The target was peptidase inhibitor I78 from Sphingomonas.

Target sequence: MRSPFALALLALSACTAVPAESVERSGGECRSEGLGRYVGQAGTEANGAAILRDSGAKTLRWIAQGSVVTMEFSSERVNVKLDAQNRIEAVTCG

Starting nanobody (VHH), numbered sequentially along the chain: QVQLQESGGGLVQAGGSLRLSCTTSGLTLSLYNLSWFRQAPGEEREFVGAIRWSGGSTDYADSVKGRFTISRDNAKNTFYLQMNSLKTEDTAVYYCAAGGGVDVYKEEYYEYWGQGTQVTVSS

A model of the two together, with the target as the first chain:
């Protein structure tokens, strides 16, 4: 039995009449495009989840003010640096 | 600096209960996935359960579902593992961990770890 709302999954892509880009970030590599919009916003779980989703990273590292972190690079990690007021100071891949 | 420390481990009879605590410093708990892992002698460390940073949803290994419960108290910087209906196969060193990974089951996505506490379940 075919559900006509199996086509509802396709309806999310049918609005454009072109193949929709995947909503999942394949490969898990962190991408920094647009992440600057979070600078100045609060270090919150909602913003962390959004940054993780938008970057495509597999993991997020919060860097509190004054913290010492390792210098190792991870292509699947997004770093979110916080200032003394718990606001986002920088969002970087690595 | 960030520190995690487990407490509450010990010897308990099968069918009994224990509550483990993970006391943290240097973390805002609501910003992390918080998890428990365990390792029996000669075995790899295995996932026990996690509470996710967003919304507080929980996941558990099939072997402990319905018996173990994770909770957190952000004001005390502490999270817990309540273990009920303990079995001898639950004997292990239990570790708490905190991290920001999308896959709460993968230990490599946890940045911070405790030193472990022994739980021994006797028959």

All structures and binding effects here are predictions, obtained by evaluating computer-built interfaces, and none was measured.

Round 1 tested V102->L in the binder's CDR3. The valine rested against target L52 and K58, and its backbone formed a hydrogen bond with that of K58. Modeling suggested that the binder lost much of its affinity upon this mutation. The variant could not be placed on the target with confidence, so its contacts offered no explanation. Leucine is similarly hydrophobic but reaches farther, and this version of the binder may not have accommodated it. The starting design remained the baseline.

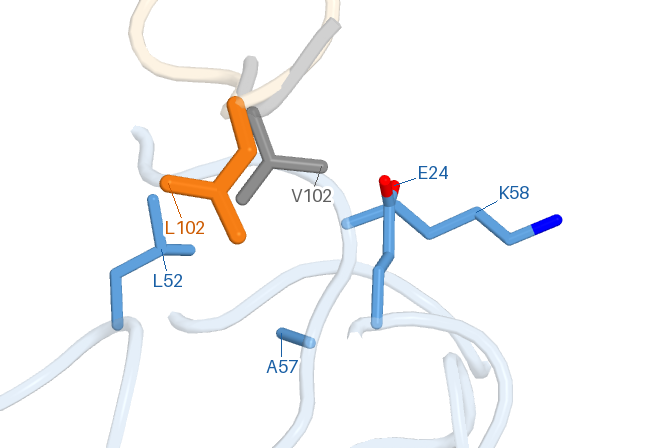
V102->L near target E24, L52, A57 and K58, with the old side chain in gray, the new one in orange and target residues in blue. Only one of the repeated predictions is pictured each time, with dashes for its possible hydrogen bonds; some don't hold up in repeat predictions, and the text doesn't count them.

Round 2 made G55->S in CDR2, where the glycine only grazed target E45. The variant was predicted to underperform the baseline, and it had no reliable bound position. With so little contact to lose, the cause may have lain within the loop, since glycine permits backbone angles that are costly for other residues. G55 was kept.

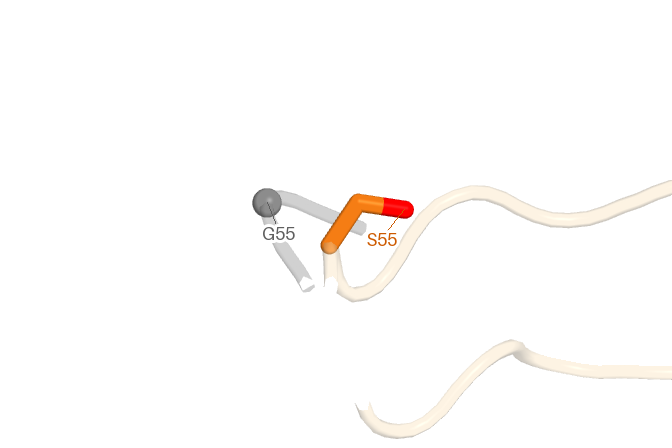
G55->S, with no target residue close enough to be drawn.

Round 3 changed the neighboring CDR2 residue with S54->N. This serine also made only glancing contact with target E45. The mutation probably impaired binding severely, and the model settled on no trustworthy complex. Asparagine is polar like serine but bulkier, which suggested that there was little room at this position or that the loop was sensitive to its shape. The baseline was unchanged.

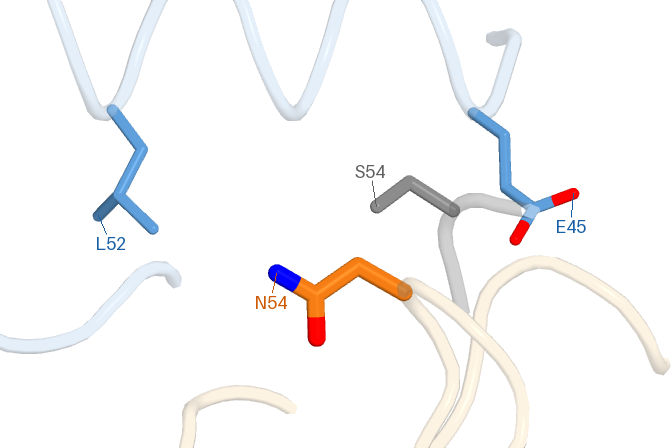
S54->N near target E45 and L52.

Round 4 introduced Y109->E in CDR3, replacing a tyrosine that lay against target K58. For this variant, predicted binding deteriorated sharply, and no dependable binding mode emerged. A glutamate might seem a natural partner for a lysine, but much of a lysine side chain is hydrocarbon, which an aromatic ring can cover well. The negative charge apparently did not make up for that lost surface, and the tyrosine stayed.

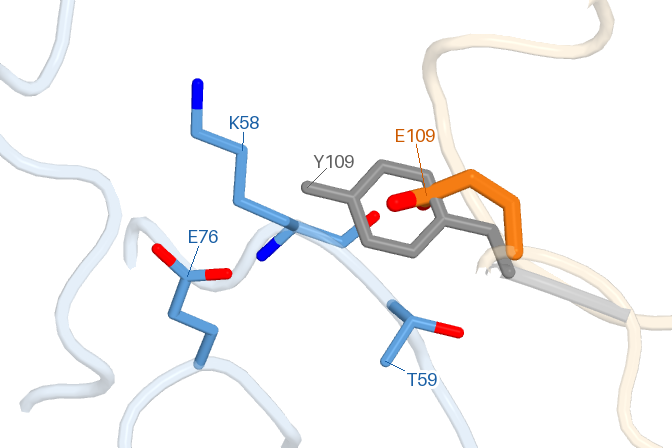
Y109->E laid onto the earlier design's pose, with target K58, T59 and E76.

Round 5 tried S54->G, removing the CDR2 side chain at the position that brushed target E45. Placed in the baseline, the mutation shifted predicted binding favorably. The glycine still touched E45 only lightly, so the contacts did not explain the gain. Together with the asparagine result, it suggested that this position favored minimal bulk or a more flexible backbone, perhaps letting the adjacent binder W53 settle against the target's helix. S54->G was carried forward in the new baseline.

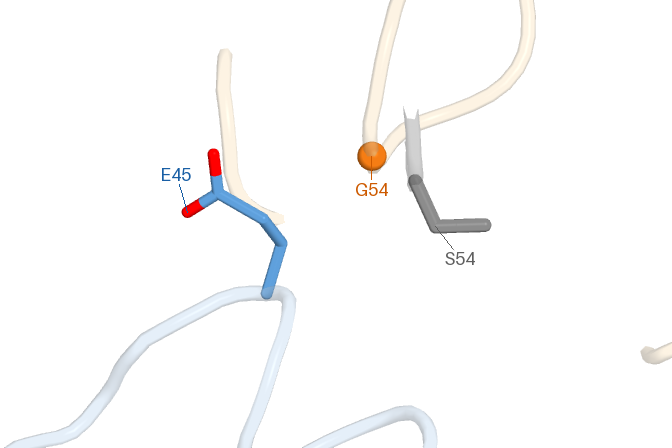
S54->G near target E45.

Round 6 tested L34->N in CDR1, at a leucine with no persistent contact with the target. Modeling suggested that the binder lost affinity. The asparagine made no lasting contact either, so the interface gave no direct explanation. In nanobodies this position usually points into the core beneath CDR1, and a polar amide there may have weakened the support for the loop. L34 was retained.

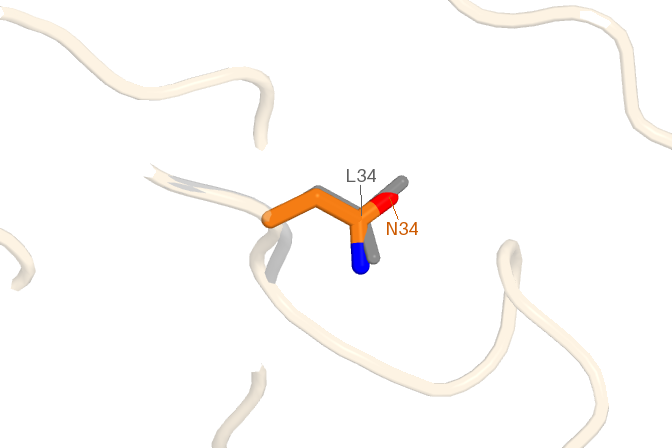
L34->N, with no target residue near enough to appear.

Round 7 made G100->D in CDR3. The glycine was hydrogen-bonded, backbone to backbone, with L60 in a strand of the target. The variant fell far short of the baseline in predicted binding, and its placement was uncertain. Such pairing requires the two chains to approach closely. An aspartate may have crowded that approach or put a charge where water could not easily reach it, and the mutation was dropped.

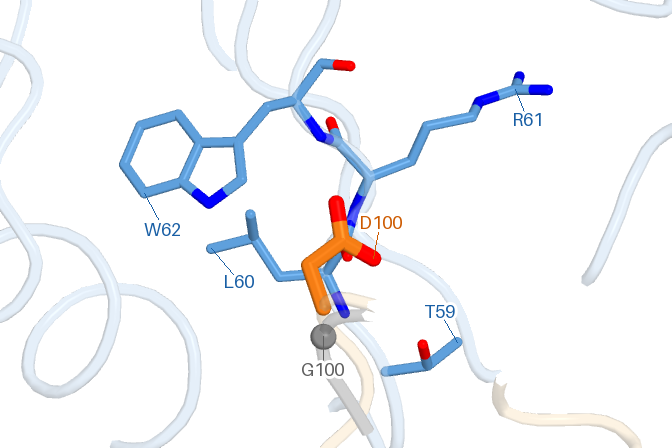
G100->D laid onto the earlier design's pose, with target T59, L60, R61 and W62.

Round 8 tried L31->V in CDR1. The leucine sat against target T44 and W62, and its backbone made a hydrogen bond to W62. The mutation probably weakened binding greatly, and no convincing complex was found. Valine is shorter than leucine and branches at the beta carbon, right beside the backbone, so it may have fitted poorly against these residues or altered the loop's shape. The baseline kept L31.

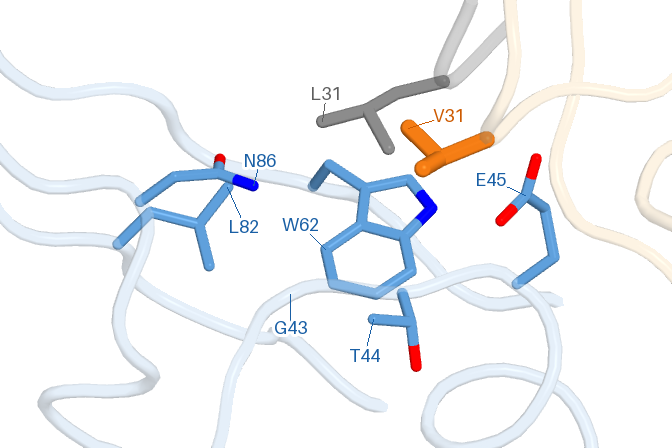
L31->V with target G43, T44, E45, W62, L82 and N86.

Round 9 tested Y109->N, again at the CDR3 tyrosine that covered target K58. For this variant, computed binding deteriorated by a wide margin, and the binder could not be positioned reliably. Because a neutral amide fared poorly as glutamate had, negative charge alone was unlikely to be the problem. The loss of the large aromatic side chain was the simpler reading. The mutation was not kept.

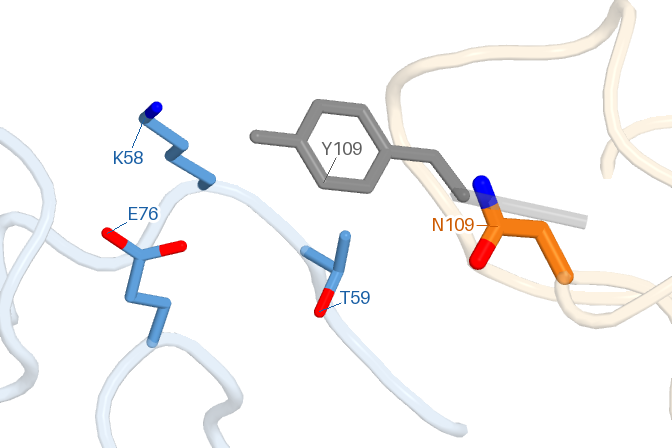
Y109->N near target K58, T59 and E76.

Round 10 made L31->I, exchanging the leucine that contacted target T44 and W62 for its isomer. In the baseline, this mutation shifted predicted binding strongly for the worse. Yet the isoleucine kept both contacts and the backbone hydrogen bond to W62, and binder Y112 gained a hydrogen bond to the backbone of W62. The contacts therefore did not account for the loss. Isoleucine and valine share beta branching, which hinted that leucine's particular shape mattered here beyond its hydrophobicity. L31 stayed.

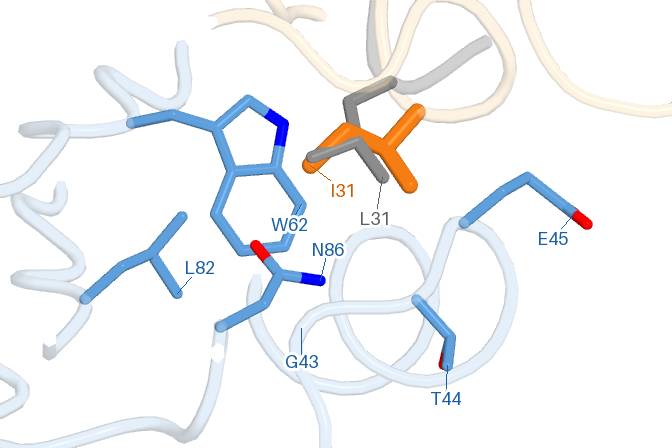
L31->I with target G43, T44, E45, W62, L82 and N86.

Round 11 introduced G101->R in CDR3. In the starting design this glycine's backbone had a hydrogen bond to target T59, while in the current baseline it only skimmed K58, T59 and L60. Modeling suggested a large loss of affinity, with no well-defined bound arrangement. A long side chain may have been hard to fit where the loop ran close along the target, and a positive charge near K58 could have added to the cost. The glycine was retained.

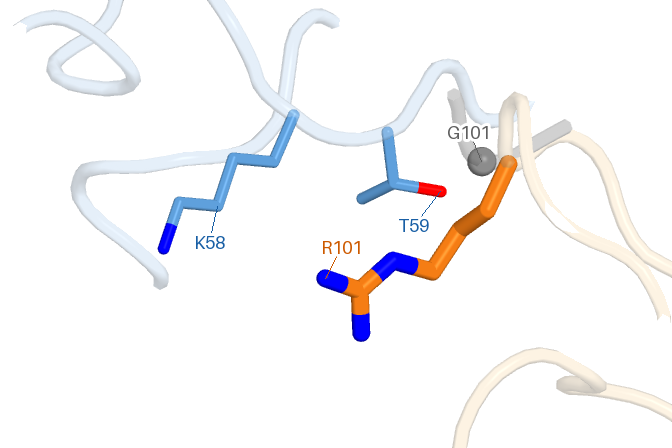
G101->R near target K58 and T59.

Round 12 tested Y32->I in CDR1, where the tyrosine leaned against target W62. The variant was predicted to underperform the baseline badly, and the model gave no credible placement for it. A flat aromatic ring can make broad contact with tryptophan, which a compact, branched isoleucine probably could not reproduce. The mutation also removed a hydroxyl capable of hydrogen bonding. The baseline did not change.

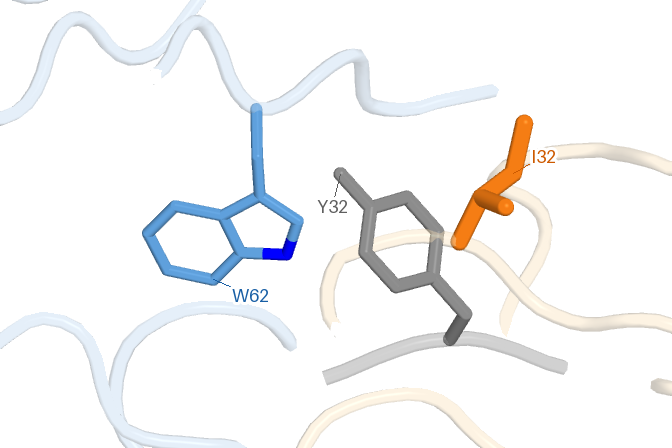
Y32->I beside target W62.

Round 13 made V102->P, at the CDR3 valine that touched target L52 and K58 and paired with the K58 backbone. The mutation probably impaired binding heavily, and the variant's position on the target remained unresolved. Proline restricts the backbone, lacks an amide hydrogen and curls its side chain back onto the main chain. It may therefore have bent the loop while offering little reach toward L52. It was discarded.

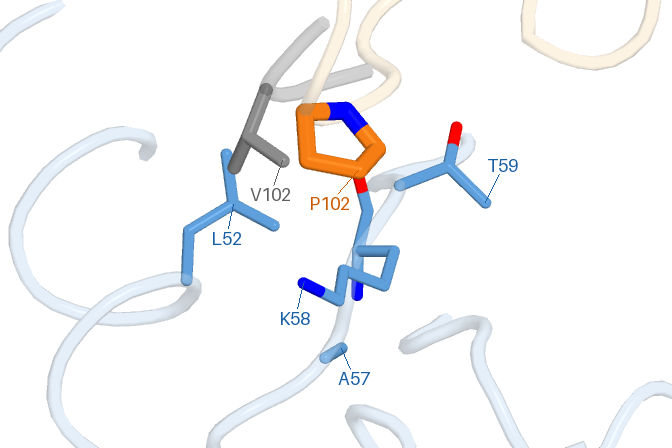
V102->P laid onto the earlier design's pose, with target L52, A57, K58 and T59.

Round 14 tried W53->S in CDR2. In the baseline, the tryptophan spread across E45, G48 and L52 on the target's helix and also reached W62. For this variant, binding probably deteriorated. The serine made only faint contact with E45. Elsewhere, binder E108 gained a salt bridge with target K58, and binder E111 no longer lay against target R61. The likely cost was the loss of the broad indole ring, which suited a helix face left open by the tiny G48. W53 was kept.

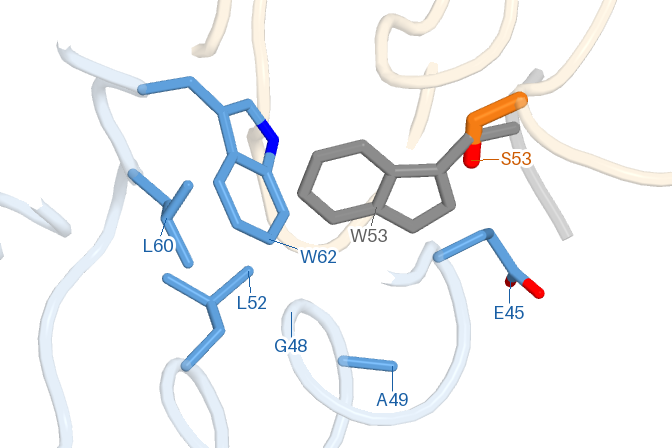
W53->S with target E45, G48, A49, L52, L60 and W62.

Round 15 tested G101->M, at the glycine that lightly touched target K58, T59 and L60. Placed in the baseline, it shifted predicted binding unfavorably. The methionine nestled against target G48, L60 and W62 and made a backbone hydrogen bond with L60, but the whole binder moved. Binder L31 gained contact with target G43, V102 with T59, and Y112 formed a hydrogen bond to the backbone of target A64. Meanwhile binder W53 left G48 and L52, and G100 lost its backbone bond with L60. The methionine seemed to have won its contacts by displacing existing ones. Like the arginine result, this suggested that the baseline arrangement had no room for a long side chain here, and G101 stayed.

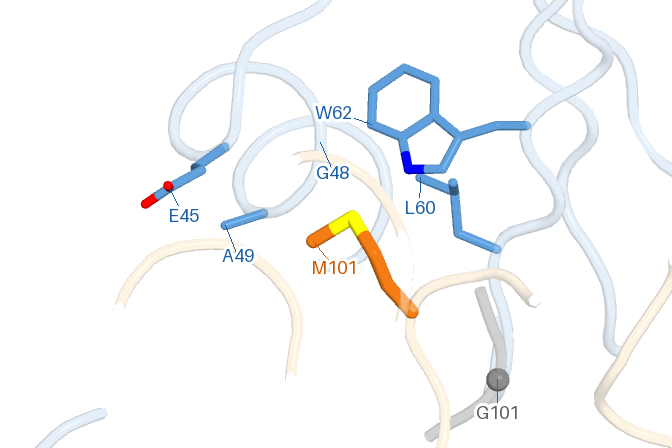
G101->M with the old binder laid onto the new pose, showing target E45, G48, A49, L60 and W62.

Round 16 returned to V102->L, now in the baseline carrying S54->G. The valine still contacted target L52 and K58 and had its backbone hydrogen bond with K58. Modeling suggested that the binder gained substantial affinity. The leucine lay against A49 and L52 on the target's helix, giving up the valine's contact and backbone bond with K58. Binder E108 formed a salt bridge with K58, and binder Y32 gained a hydrogen bond to the backbone of target W62, while binder E111 lost its close packing with R61.

The longer side chain probably covered the hydrophobic face of the helix better. However, the same mutation had been predicted to cause a large loss in round 1, and the two backgrounds differed only at position 54. Glycine there may have allowed CDR2 to adjust to the leucine, although the contacts did not establish a mechanism. S54->G/V102->L became the baseline.

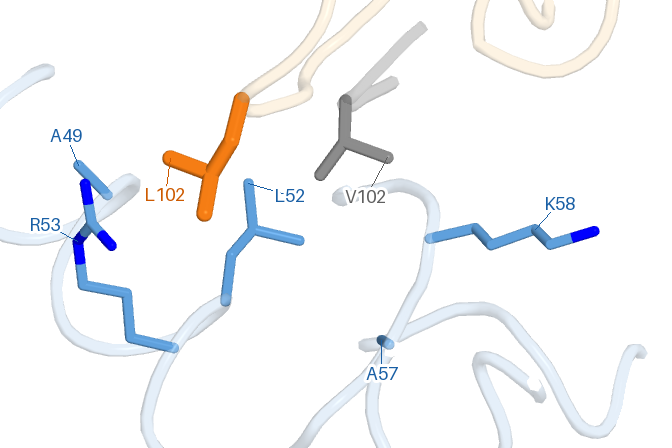
V102->L with target A49, L52, R53, A57 and K58.

Round 17 made Y109->D, at the tyrosine that still rested on target K58. The variant was predicted to fall far below the baseline, and no dependable complex was obtained. Aspartate could in principle pair with the lysine, but binder E108 already did so. As with glutamate and asparagine, a smaller polar side chain apparently could not replace the ring. The tyrosine was retained.

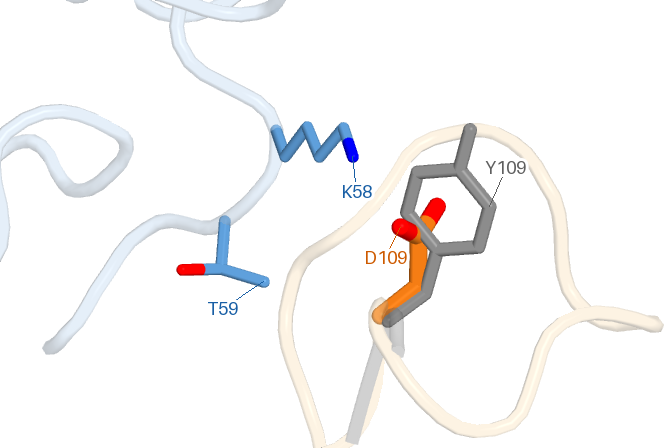
Y109->D laid onto the earlier design's pose, with target K58 and T59.

The best design overall was S54->G/V102->L, which had a confidently modeled interface and was predicted to bind far better than the starting nanobody.

Final sequence: QVQLQESGGGLVQAGGSLRLSCTTSGLTLSLYNLSWFRQAPGEEREFVGAIRWGGGSTDYADSVKGRFTISRDNAKNTFYLQMNSLKTEDTAVYYCAAGGGLDVYKEEYYEYWGQGTQVTVSS

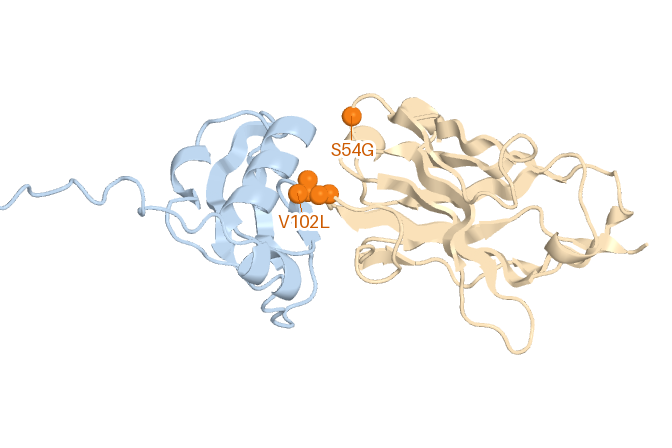
The whole final complex, with the target in pale blue, the binder in pale orange and the side chains that differ from the start as orange spheres.

Taken together, the predictions favored a binder that covered the target's helix and the nearby W62 with well-fitted hydrophobic side chains. Binder W53 supplied a broad ring over E45, G48, A49 and L52, and L102 added contact with A49 and L52, though leucine was favored only alongside G54. Target W62 was met by binder L31, which also touched T44, and by Y32, whose aromatic side chain was preferred to isoleucine. At target K58, the favored design combined the ring of Y109 with the charge of E108. Binder E111 formed salt bridges with target R61 and R77 but also sat near the like-charged E72, and neither E108 nor E111 was tested by mutation.

The predictions also favored glycine at binder positions 54 and 55 in CDR2 and at 100 and 101 in CDR3, where G100 paired with the backbone of target L60. They argued against adding bulk at those glycines, beta branching at 31, proline at 102, shrinking W53, and smaller polar or acidic residues at 109. Position 34 was better left hydrophobic, even though it made no steady contact with the target.